Minibinder design against a Gongylonema pulchrum fibronectin type-III domain-containing protein

Target sequence: MVNITAEEIAKSSATFRVTLRSAVVFDPPECSLHIVVLDMRSMTIYDRITPITPTISPIVLEGLRPYHRYTIRSELRTMDPISFETQQDRPGPVRNLTVRILNPYSAQLFWLPPALPNGIITHYIVSIHPMVCFLKQSSILCHEQ

Starting binder, 63 residues: MPLKVPLNGFKIKIKYFNDNGDAVVEEVVIVFPSDFEDDDDVEVRVKNKGGKDDLSLIFKKLR

In silico complex, binder last:
Amino acid sequence: MVNITAEEIAKSSATFRVTLRSAVVFDPPECSLHIVVLDMRSMTIYDRITPITPTISPIVLEGLRPYHRYTIRSELRTMDPISFETQQDRPGPVRNLTVRILNPYSAQLFWLPPALPNGIITHYIVSIHPMVCFLKQSSILCHEQ
Amino acid sequence: MPLKVPLNGFKIKIKYFNDNGDAVVEEVVIVFPSDFEDDDDVEVRVKNKGGKDDLSLIFKKLR
């Protein structure tokens, strides 16, 4: 009987301690622990067979996506799957950020949410600042002021 | 000798946050073809609609 507990869950990594649950001492030289970690689409991101010893190596997961759910499974019949979620990170870029002039006095800013939100995006703050622009040949050059 | 013609330009910044307060800023510049003049900064907050719909904002001279 094996117990798996979280030591640390970060935005792109996680560490789990693996311990023997029973106070009964046994020597299982032929026993192994097969640990598989799946992402939300059931894609395997970690697959390792570890011998069961008095000091079992921890599960160290790296390169995880932020704000993403994973499931730890074992082929041991006595262990239930364990789900965890990584912490949030900075949002990815918005998509299709464009501007269209509607008339001489108005414009429309348009965008789609990020493909990789990396968390829960609460709101957008849109700020508009005057620029000093010049037409030079066929190019437009702008500077803040 | 190149000609410099003053134009009404605006930098539009979009800043957005996750629940932890981590933020990203993106920018786009627009130049109006007419004598649109607005020297004041303008700021608008747009709530996230849950990601299913296009997000848009129409802005115009507020003064």
């Amino acid at each position: 009987m094996v117990n798996i507990t979280a030591e640390e869950i970060a935005k792109s990594s996680a560490t789990f301690r693996v311990t023997l649950r029973s106070a009964v001492v046994f020597d299982p030289p032929e026993c192994s622990l097969h640990i598989v970690v799946l992402d939300m689409r059931s894609m395997t991101i970690y697959d390792r067979i570890t011998p069961i010893t008095p000091t079992i190596s921890p599960i160290v997961l790296e390169g995880l996506r932020p704000y993403h759910r994973y499931t730890i499974r074992s082929e041991l019949r006595t262990m239930d799957p364990i789900s965890f979620e990584t912490q949030q990170d900075r949002p990815g870029p918005v998509r299709n950020l464009t501007v269209r002039i509607l008339n001489p006095y108005s414009a429309q800013l348009f965008w789609l949410p990020p493909a990789l939100p990396n968390g829960i995006i609460t709101h957008y703050i849109v700020s508009i600042h005057p620029m000093v622009c010049f037409l030079k040949q066929s190019s437009i050059l702008c500077h803040e002021q | 000798m190149p000609l410099k013609v003053p134009l009404n330009g605006f930098k539009i910044k979009i800043k957005y946050f996750n629940d932890n307060g981590d933020a990203v800023v993106e920018e786009v510049v627009i130049v109006f073809p007419s004598d649109f003049e607005d020297d004041d900064d303008v700021e608008v907050r747009v709530k996230n609609k849950g990601g299913k719909d296009d997000l848009s904002l129409i802005f115009k001279k507020l003064r």

The site is a stretch of target strands and loops from Q88 to E144, so residues numbered 88 or higher here are the target's and lower ones are the binder's. At the start, binder strand 1 pairs backbone to backbone with the target between T122 and M131, and strand 4 pairs with A107, L109 and W111. Strand 2 lies across target R90, P93, V99 and I101. All structures and binding effects described here are computed predictions, not measurements. Each mutant is built on, and compared with, the best design so far, called the incumbent.

Mutant 1 swaps F10V and N18H, both in strand 1. F10 packs against target I128 and P130, while N18 rests on Q88 and hydrogen-bonds to the D89 backbone. The pair is a large predicted loss for binding. No reliable pose emerges. Valine may be too small for the hydrophobic patch, or histidine may not reproduce asparagine's hydrogen bond.

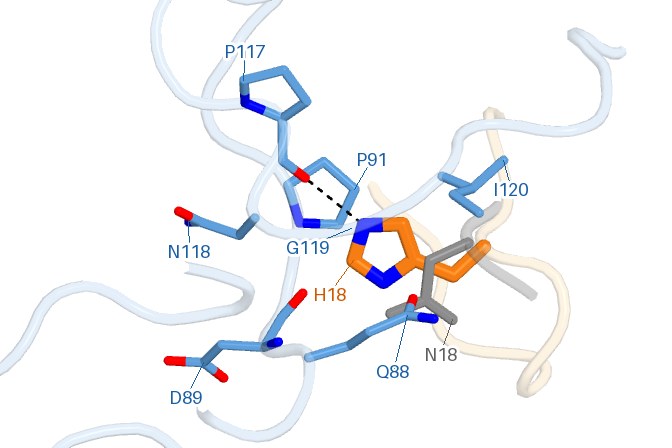
N18H near target Q88, D89 and P91, with the old side chain gray, the new one orange and target residues blue. These views use one predicted model apiece and draw its polar contacts as dashes; only those that persist from model to model count as bonds in the text.

Mutant 2 combines V5S and I30W. Loop residue V5 only grazes target C133, F134 and L135, and I30 in strand 2 sits on V99. The binder is predicted to be far looser than the incumbent. Again the complex cannot be placed with confidence. Tryptophan could be too bulky beside V99, though the serine cannot be cleared of blame.

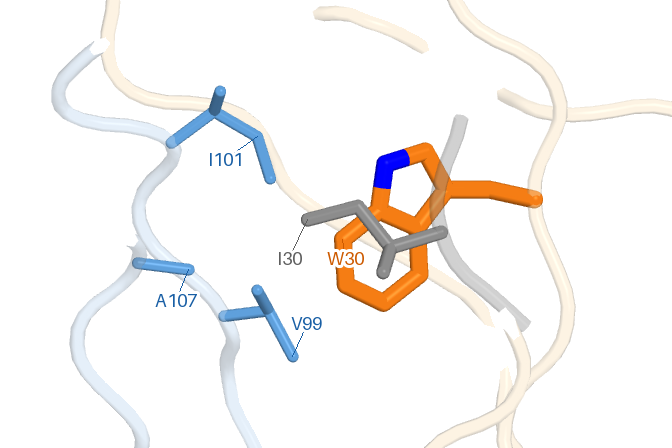
I30W with target V99, I101 and A107.

Mutant 3 alters the binder by D19Y and L55Y. D19, in the loop after strand 1, pairs with and packs against target I120. L55 in strand 4 pairs with W111 and packs against it and Y124. The modelled grip loosens. Y19 keeps its pairing, adds a backbone hydrogen bond to Q88 and leans on T122, while Y55 keeps leucine's partners. These contacts do not explain the loss.

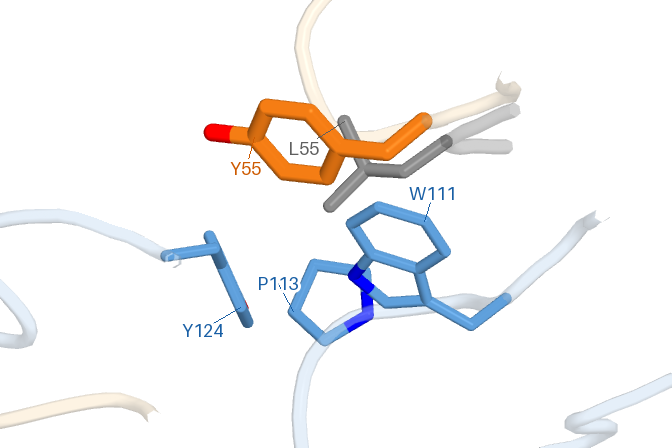
L55Y with target W111, P113 and Y124.

Mutant 4 carries F17I and E26V. F17 in strand 1 pairs with target T122 and lies over H123 and I125, and E26 in strand 2 rests on P93. The predicted interaction roughly matches the incumbent's. I17 adds backbone pairing with H123 but leaves I125, and V26 merely brushes L97. Isoleucine suits a strand, which may make up for the lost packing.

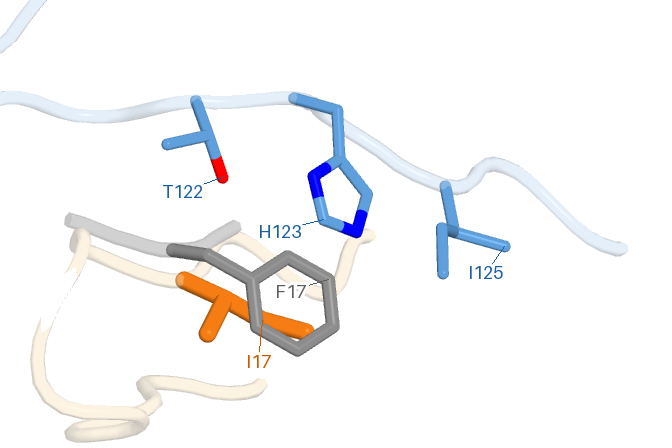
F17I with target T122, H123 and I125.

Mutant 5 has F17Y and V42I. F17 again starts on target H123 and I125, while V42 in strand 3 only skims I128. This variant is predicted to bind about as well. Y17 preserves phenylalanine's contacts and I42 skims Y105. The added hydroxyl finds no evident partner, so the ring probably does the same job as before.

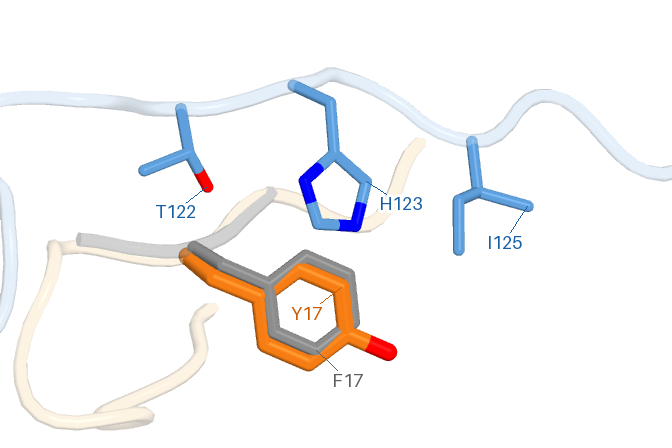
F17Y with target T122, H123 and I125.

Mutant 6 swaps V5K and F59L. V5 is marginal at target C133 through L135, while F59 in strand 4 pairs with A107 and packs against it and I128. The pair is a predicted gain for binding, and it becomes the incumbent. K5 makes no lasting contact and L59 keeps only I128. Binder strand 3 now pairs with the target through E43 and R45. A smaller residue at 59 may allow this rearrangement, but neither swap is tested alone.

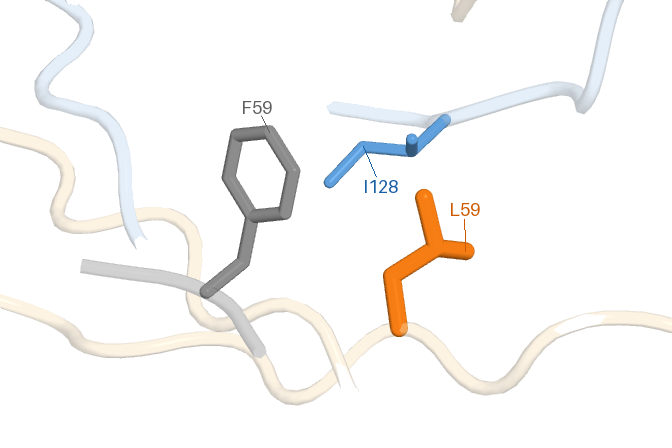
F59L with target I128, the old binder laid onto the new pose.

Mutant 7 combines R45A and V46T in strand 3. R45 pairs with target A107 and L109 and rests on Q108, and V46 packs against L109, W111 and V126. The binder is predicted to be on par with the incumbent. The pose shifts, both new residues lose steady contact, and binder F36 picks up I101. This strand's pairing appears dispensable.

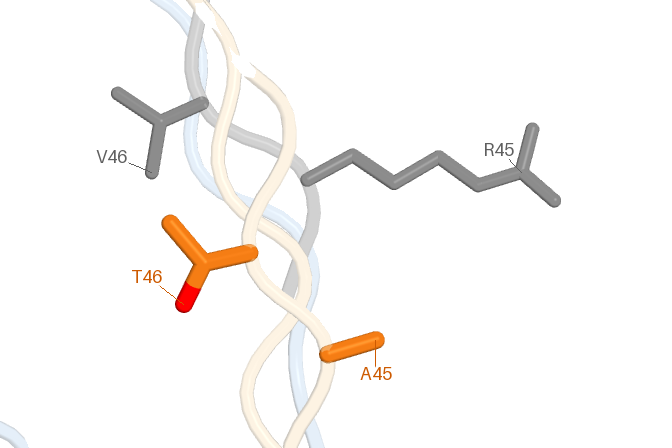
R45A and V46T, the old binder laid onto the new pose, with no target residue near enough to draw.

Mutant 8 alters the binder by D19Y and F32S. D19 sits against target I120, and F32 in strand 2 covers I101 and P104. The computed grip weakens. The pose shifts, Y19 leans on T122 and S32 has no steady partner. Uncovering a hydrophobic patch is a plausible cost, but D19Y also appears in mutant 3 and could contribute to both losses.

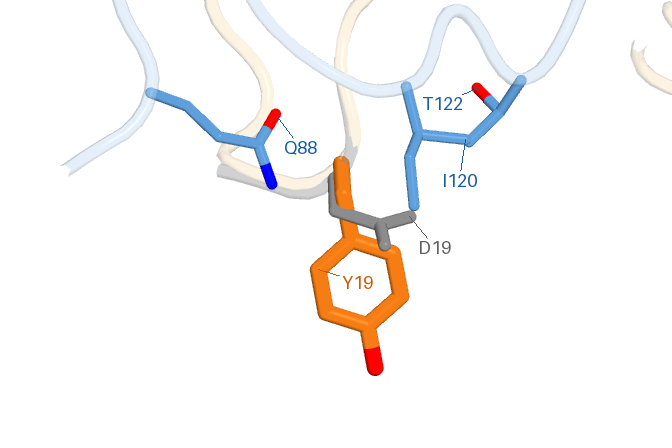
D19Y with target Q88, I120 and T122.

Mutant 9 carries F36R and R45E. Loop residue F36 packs against target P104 and Y105, and R45 pairs with A107 and L109. The predicted interaction is about as strong as the incumbent's. R36 stays on P104 and hydrogen-bonds to its backbone. E45 and E43 let go of the target while binder L55 regains W111 and Y124, so strand 4 seems to compensate for strand 3.

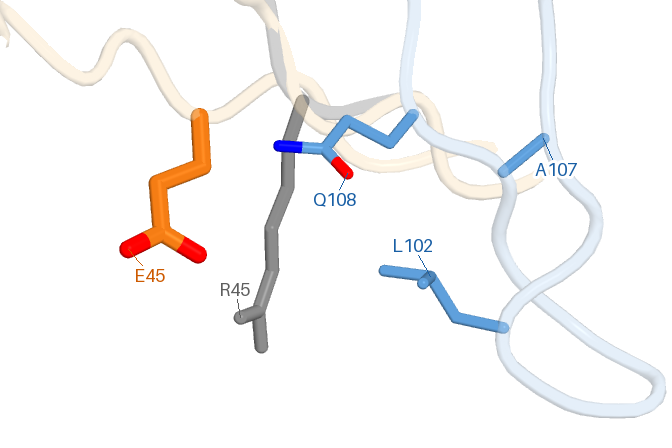
R45E with target L102, A107 and Q108.

Mutant 10 has Y16T and V28I. Y16 in strand 1 nests among target P91, V94, I121 and Y124 and hydrogen-bonds to the backbone of G92 and V94. V28 in strand 2 touches L97 and V99. This variant is predicted to bind about equally well. T16 loses the hydrogen bonds but packs against P91, P114, I121 and Y124, and I28 adds T98. Binder I14 also reaches V94 and V126, so extra packing may offset the missing ring.

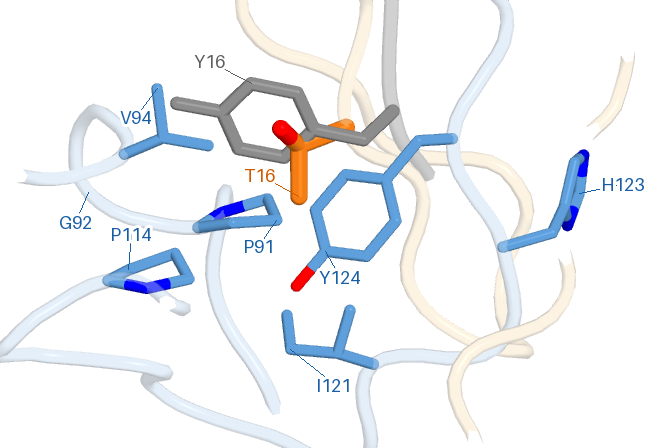
Y16T with target P91, G92, V94, P114, I121 and Y124.

Mutant 11 swaps L3Y and R45I. Loop residue L3 has no regular target partner, and R45 lies on Q108 while pairing with A107 and L109. The pair is predicted to be binding-neutral. Y3 stays unengaged, and I45 keeps the pairing without touching Q108. Backbone hydrogen bonds need no particular side chain, which probably explains the tolerance.

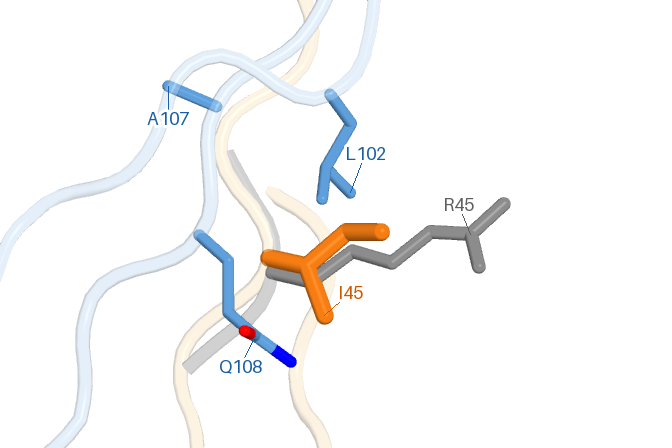
R45I with target L102, A107 and Q108.

Mutant 12 combines Y16K and R45M. Y16 fills the pocket between target P91, V94, I121 and Y124, and R45 runs along A107 to L109. The binder is predicted to be looser than the incumbent. M45 retains arginine's contacts, whereas K16 holds P91, Y124 and the G92 hydrogen bond but loses V94 and I121. Since position 45 tolerates other swaps, the likelier cause is a charge in a largely nonpolar pocket.

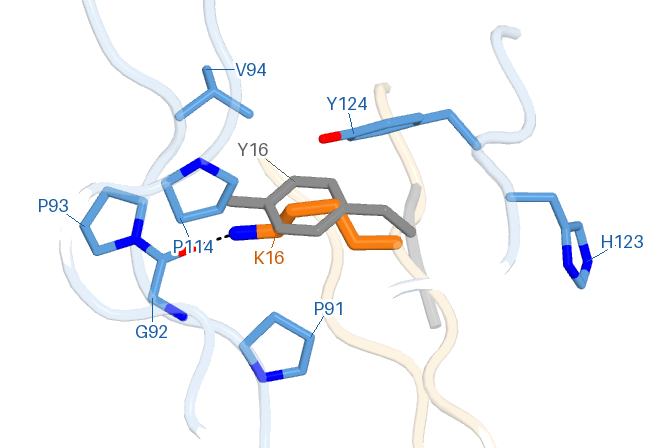
Y16K with target P91, G92, V94 and Y124.

Mutant 13 alters strand 1 by I12W and Y16N. I12 packs against target V99, L109 and I128, and Y16 occupies its pocket by P91 and Y124. The modelled grip loosens greatly. The binder takes a different pose, with W12 pairing with V126 and packing against it and I128, and N16 only pairing with T122. Crowding at 12, lost nonpolar packing at 16, or both may push the strand out of register.

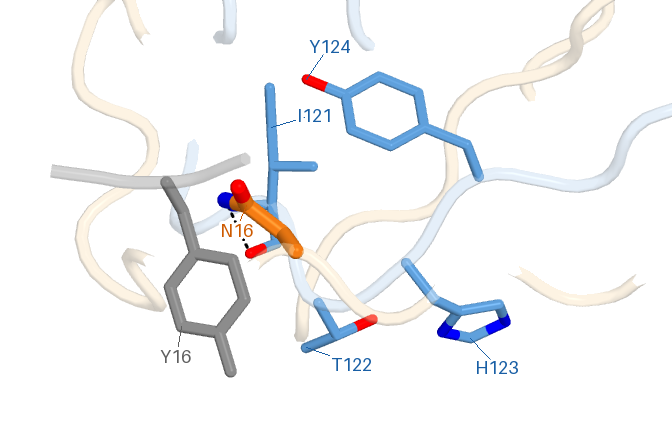
Y16N with target I121 through Y124, the old binder laid onto the new pose.

Mutant 14 carries F10Y and L62I. F10 lies on target I128 and P130, and L62 in the tail makes no steady contact. The predicted interaction is comparable to the incumbent's. Y10 keeps both partners and I62 remains free. Retaining the ring seems to suffice here, consistent with the suspicion about valine in mutant 1.

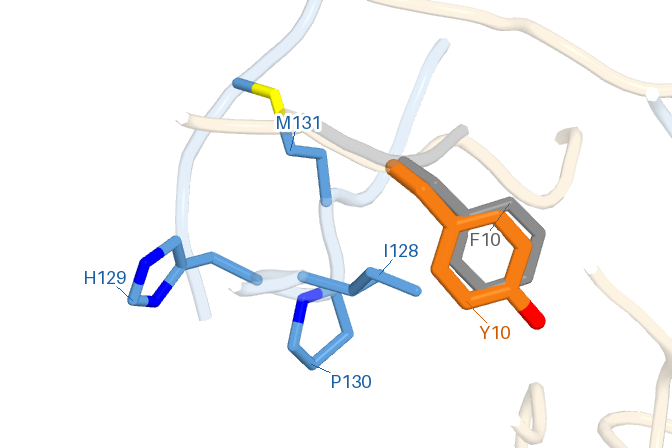
F10Y with target I128 through M131.

Mutant 15 has D19S and D53N. D19 pairs with and packs against target I120, while D53, in the loop before strand 4, has no lasting contact. This variant is predicted to bind better and becomes the incumbent, keeping V5K and F59L. S19 retains the pairing, and both it and binder N20 hydrogen-bond to Q88. N53 pairs with W111, makes a further hydrogen bond to it and packs against it. Strand 4 now pairs along the target in a register shifted from the start. Replacing charges with neutral hydrogen-bonding groups may ease close approach, although the credit cannot be divided.

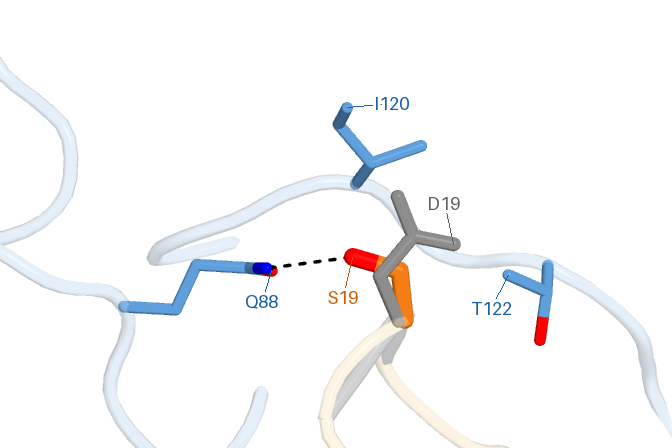
D19S with target Q88, I120 and T122.

Mutant 16 swaps K15E and R45I. K15 in strand 1 pairs with target I125, and R45 is now out of steady contact. The pair is computed to be neutral for binding. E15 keeps the pairing and I45 stays disengaged. Reversing the charge at 15 probably matters little because the contact is through the backbone.

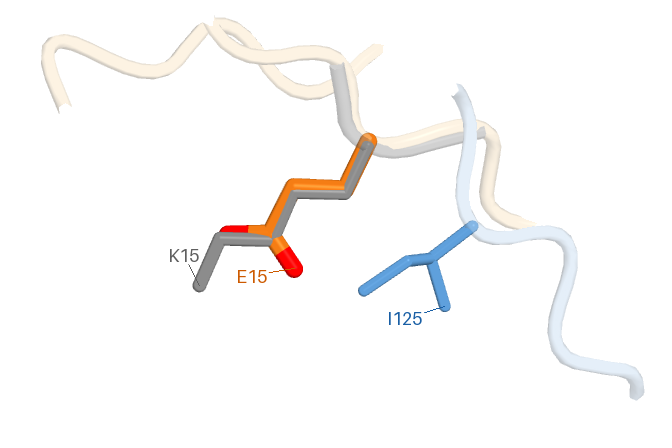
K15E with target I125.

Mutant 17 combines A23S and E26K in strand 2. A23 only grazes target R90, and E26 packs against P93 and V94. The binder is predicted to be looser than the incumbent. S23 still grazes R90, K26 merely brushes P93, V94 and L97, and binder P33 leaves I101 and P104. Valine at 26 also loses packing yet is tolerated in mutant 4, so the positive charge or the wider loosening of strand 2 is a better suspect. A23S may also contribute.

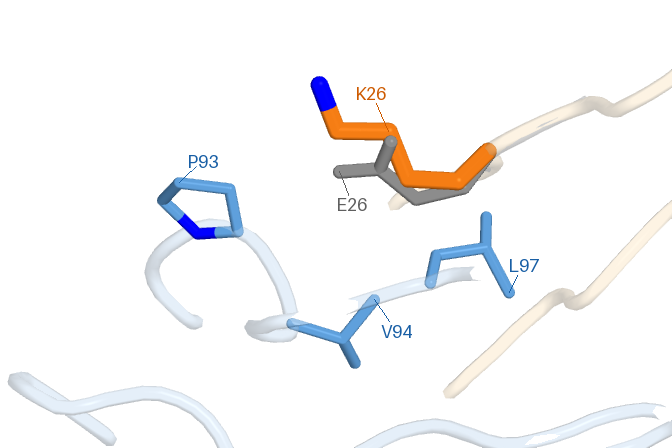
E26K with target P93, V94 and L97.

Mutant 18 alters strand 4 by S56R and L57I. S56 is marginal at target A107, while L57 pairs with A107 and packs against it and L109. The predicted grip stays about as it was. R56 reaches L102 and Q108, and I57 keeps the pairing but packs against I128 instead. One set of contacts seems to be traded for another of similar worth.

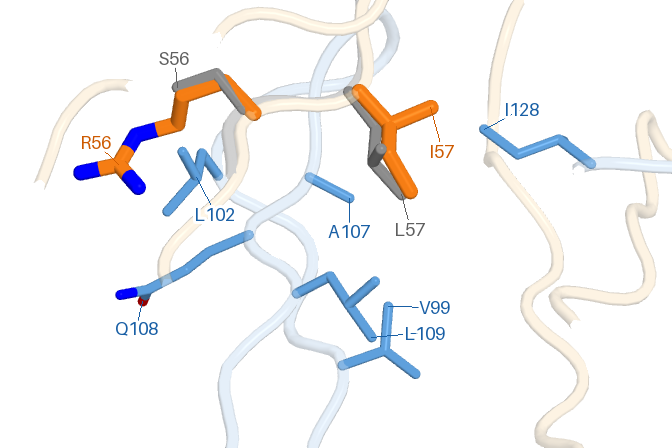
S56R and L57I with target L102, A107, Q108, L109 and I128.

The best design overall is mutant 15, carrying V5K, D19S, D53N and F59L. It has a confidently modelled interface and is predicted to bind far better than the start.

Final binder: MPLKKPLNGFKIKIKYFNSNGDAVVEEVVIVFPSDFEDDDDVEVRVKNKGGKNDLSLILKKLR

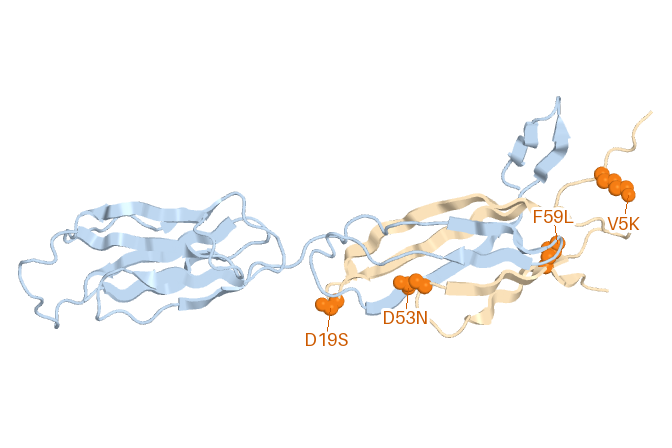
The final complex, target pale blue and binder pale orange, with side chains that differ from the start as orange spheres.

The predictions favor a binder that pairs with two target strands, using positions 7 to 19 along C133 to I120 and positions 53 to 59 along W111 to Y105. Hydrophobic side chains fill in between: an aromatic at 10 for I128 and P130, isoleucines at 12 and 14 for L109 and W111, and leucine-sized residues at 55, 57 and 59. I30 and F32 cover V99 and I101. Position 16 suits an uncharged residue that can pack among P91, I121 and Y124, either tyrosine or, alongside V28I, threonine. Small neutral polar residues are favored at 19 and 53, near Q88 and W111, with N18 bonding to D89. Positions 15, 17, 36 and 45 tolerate the swaps tried, apart from R45M, which appears only with Y16K.

The swaps to avoid, each seen only in combination, are tryptophan at 12 or 30, tyrosine at 19 or 55, lysine at 16 or 26, asparagine at 16, and small residues in place of the rings at 10 and 32.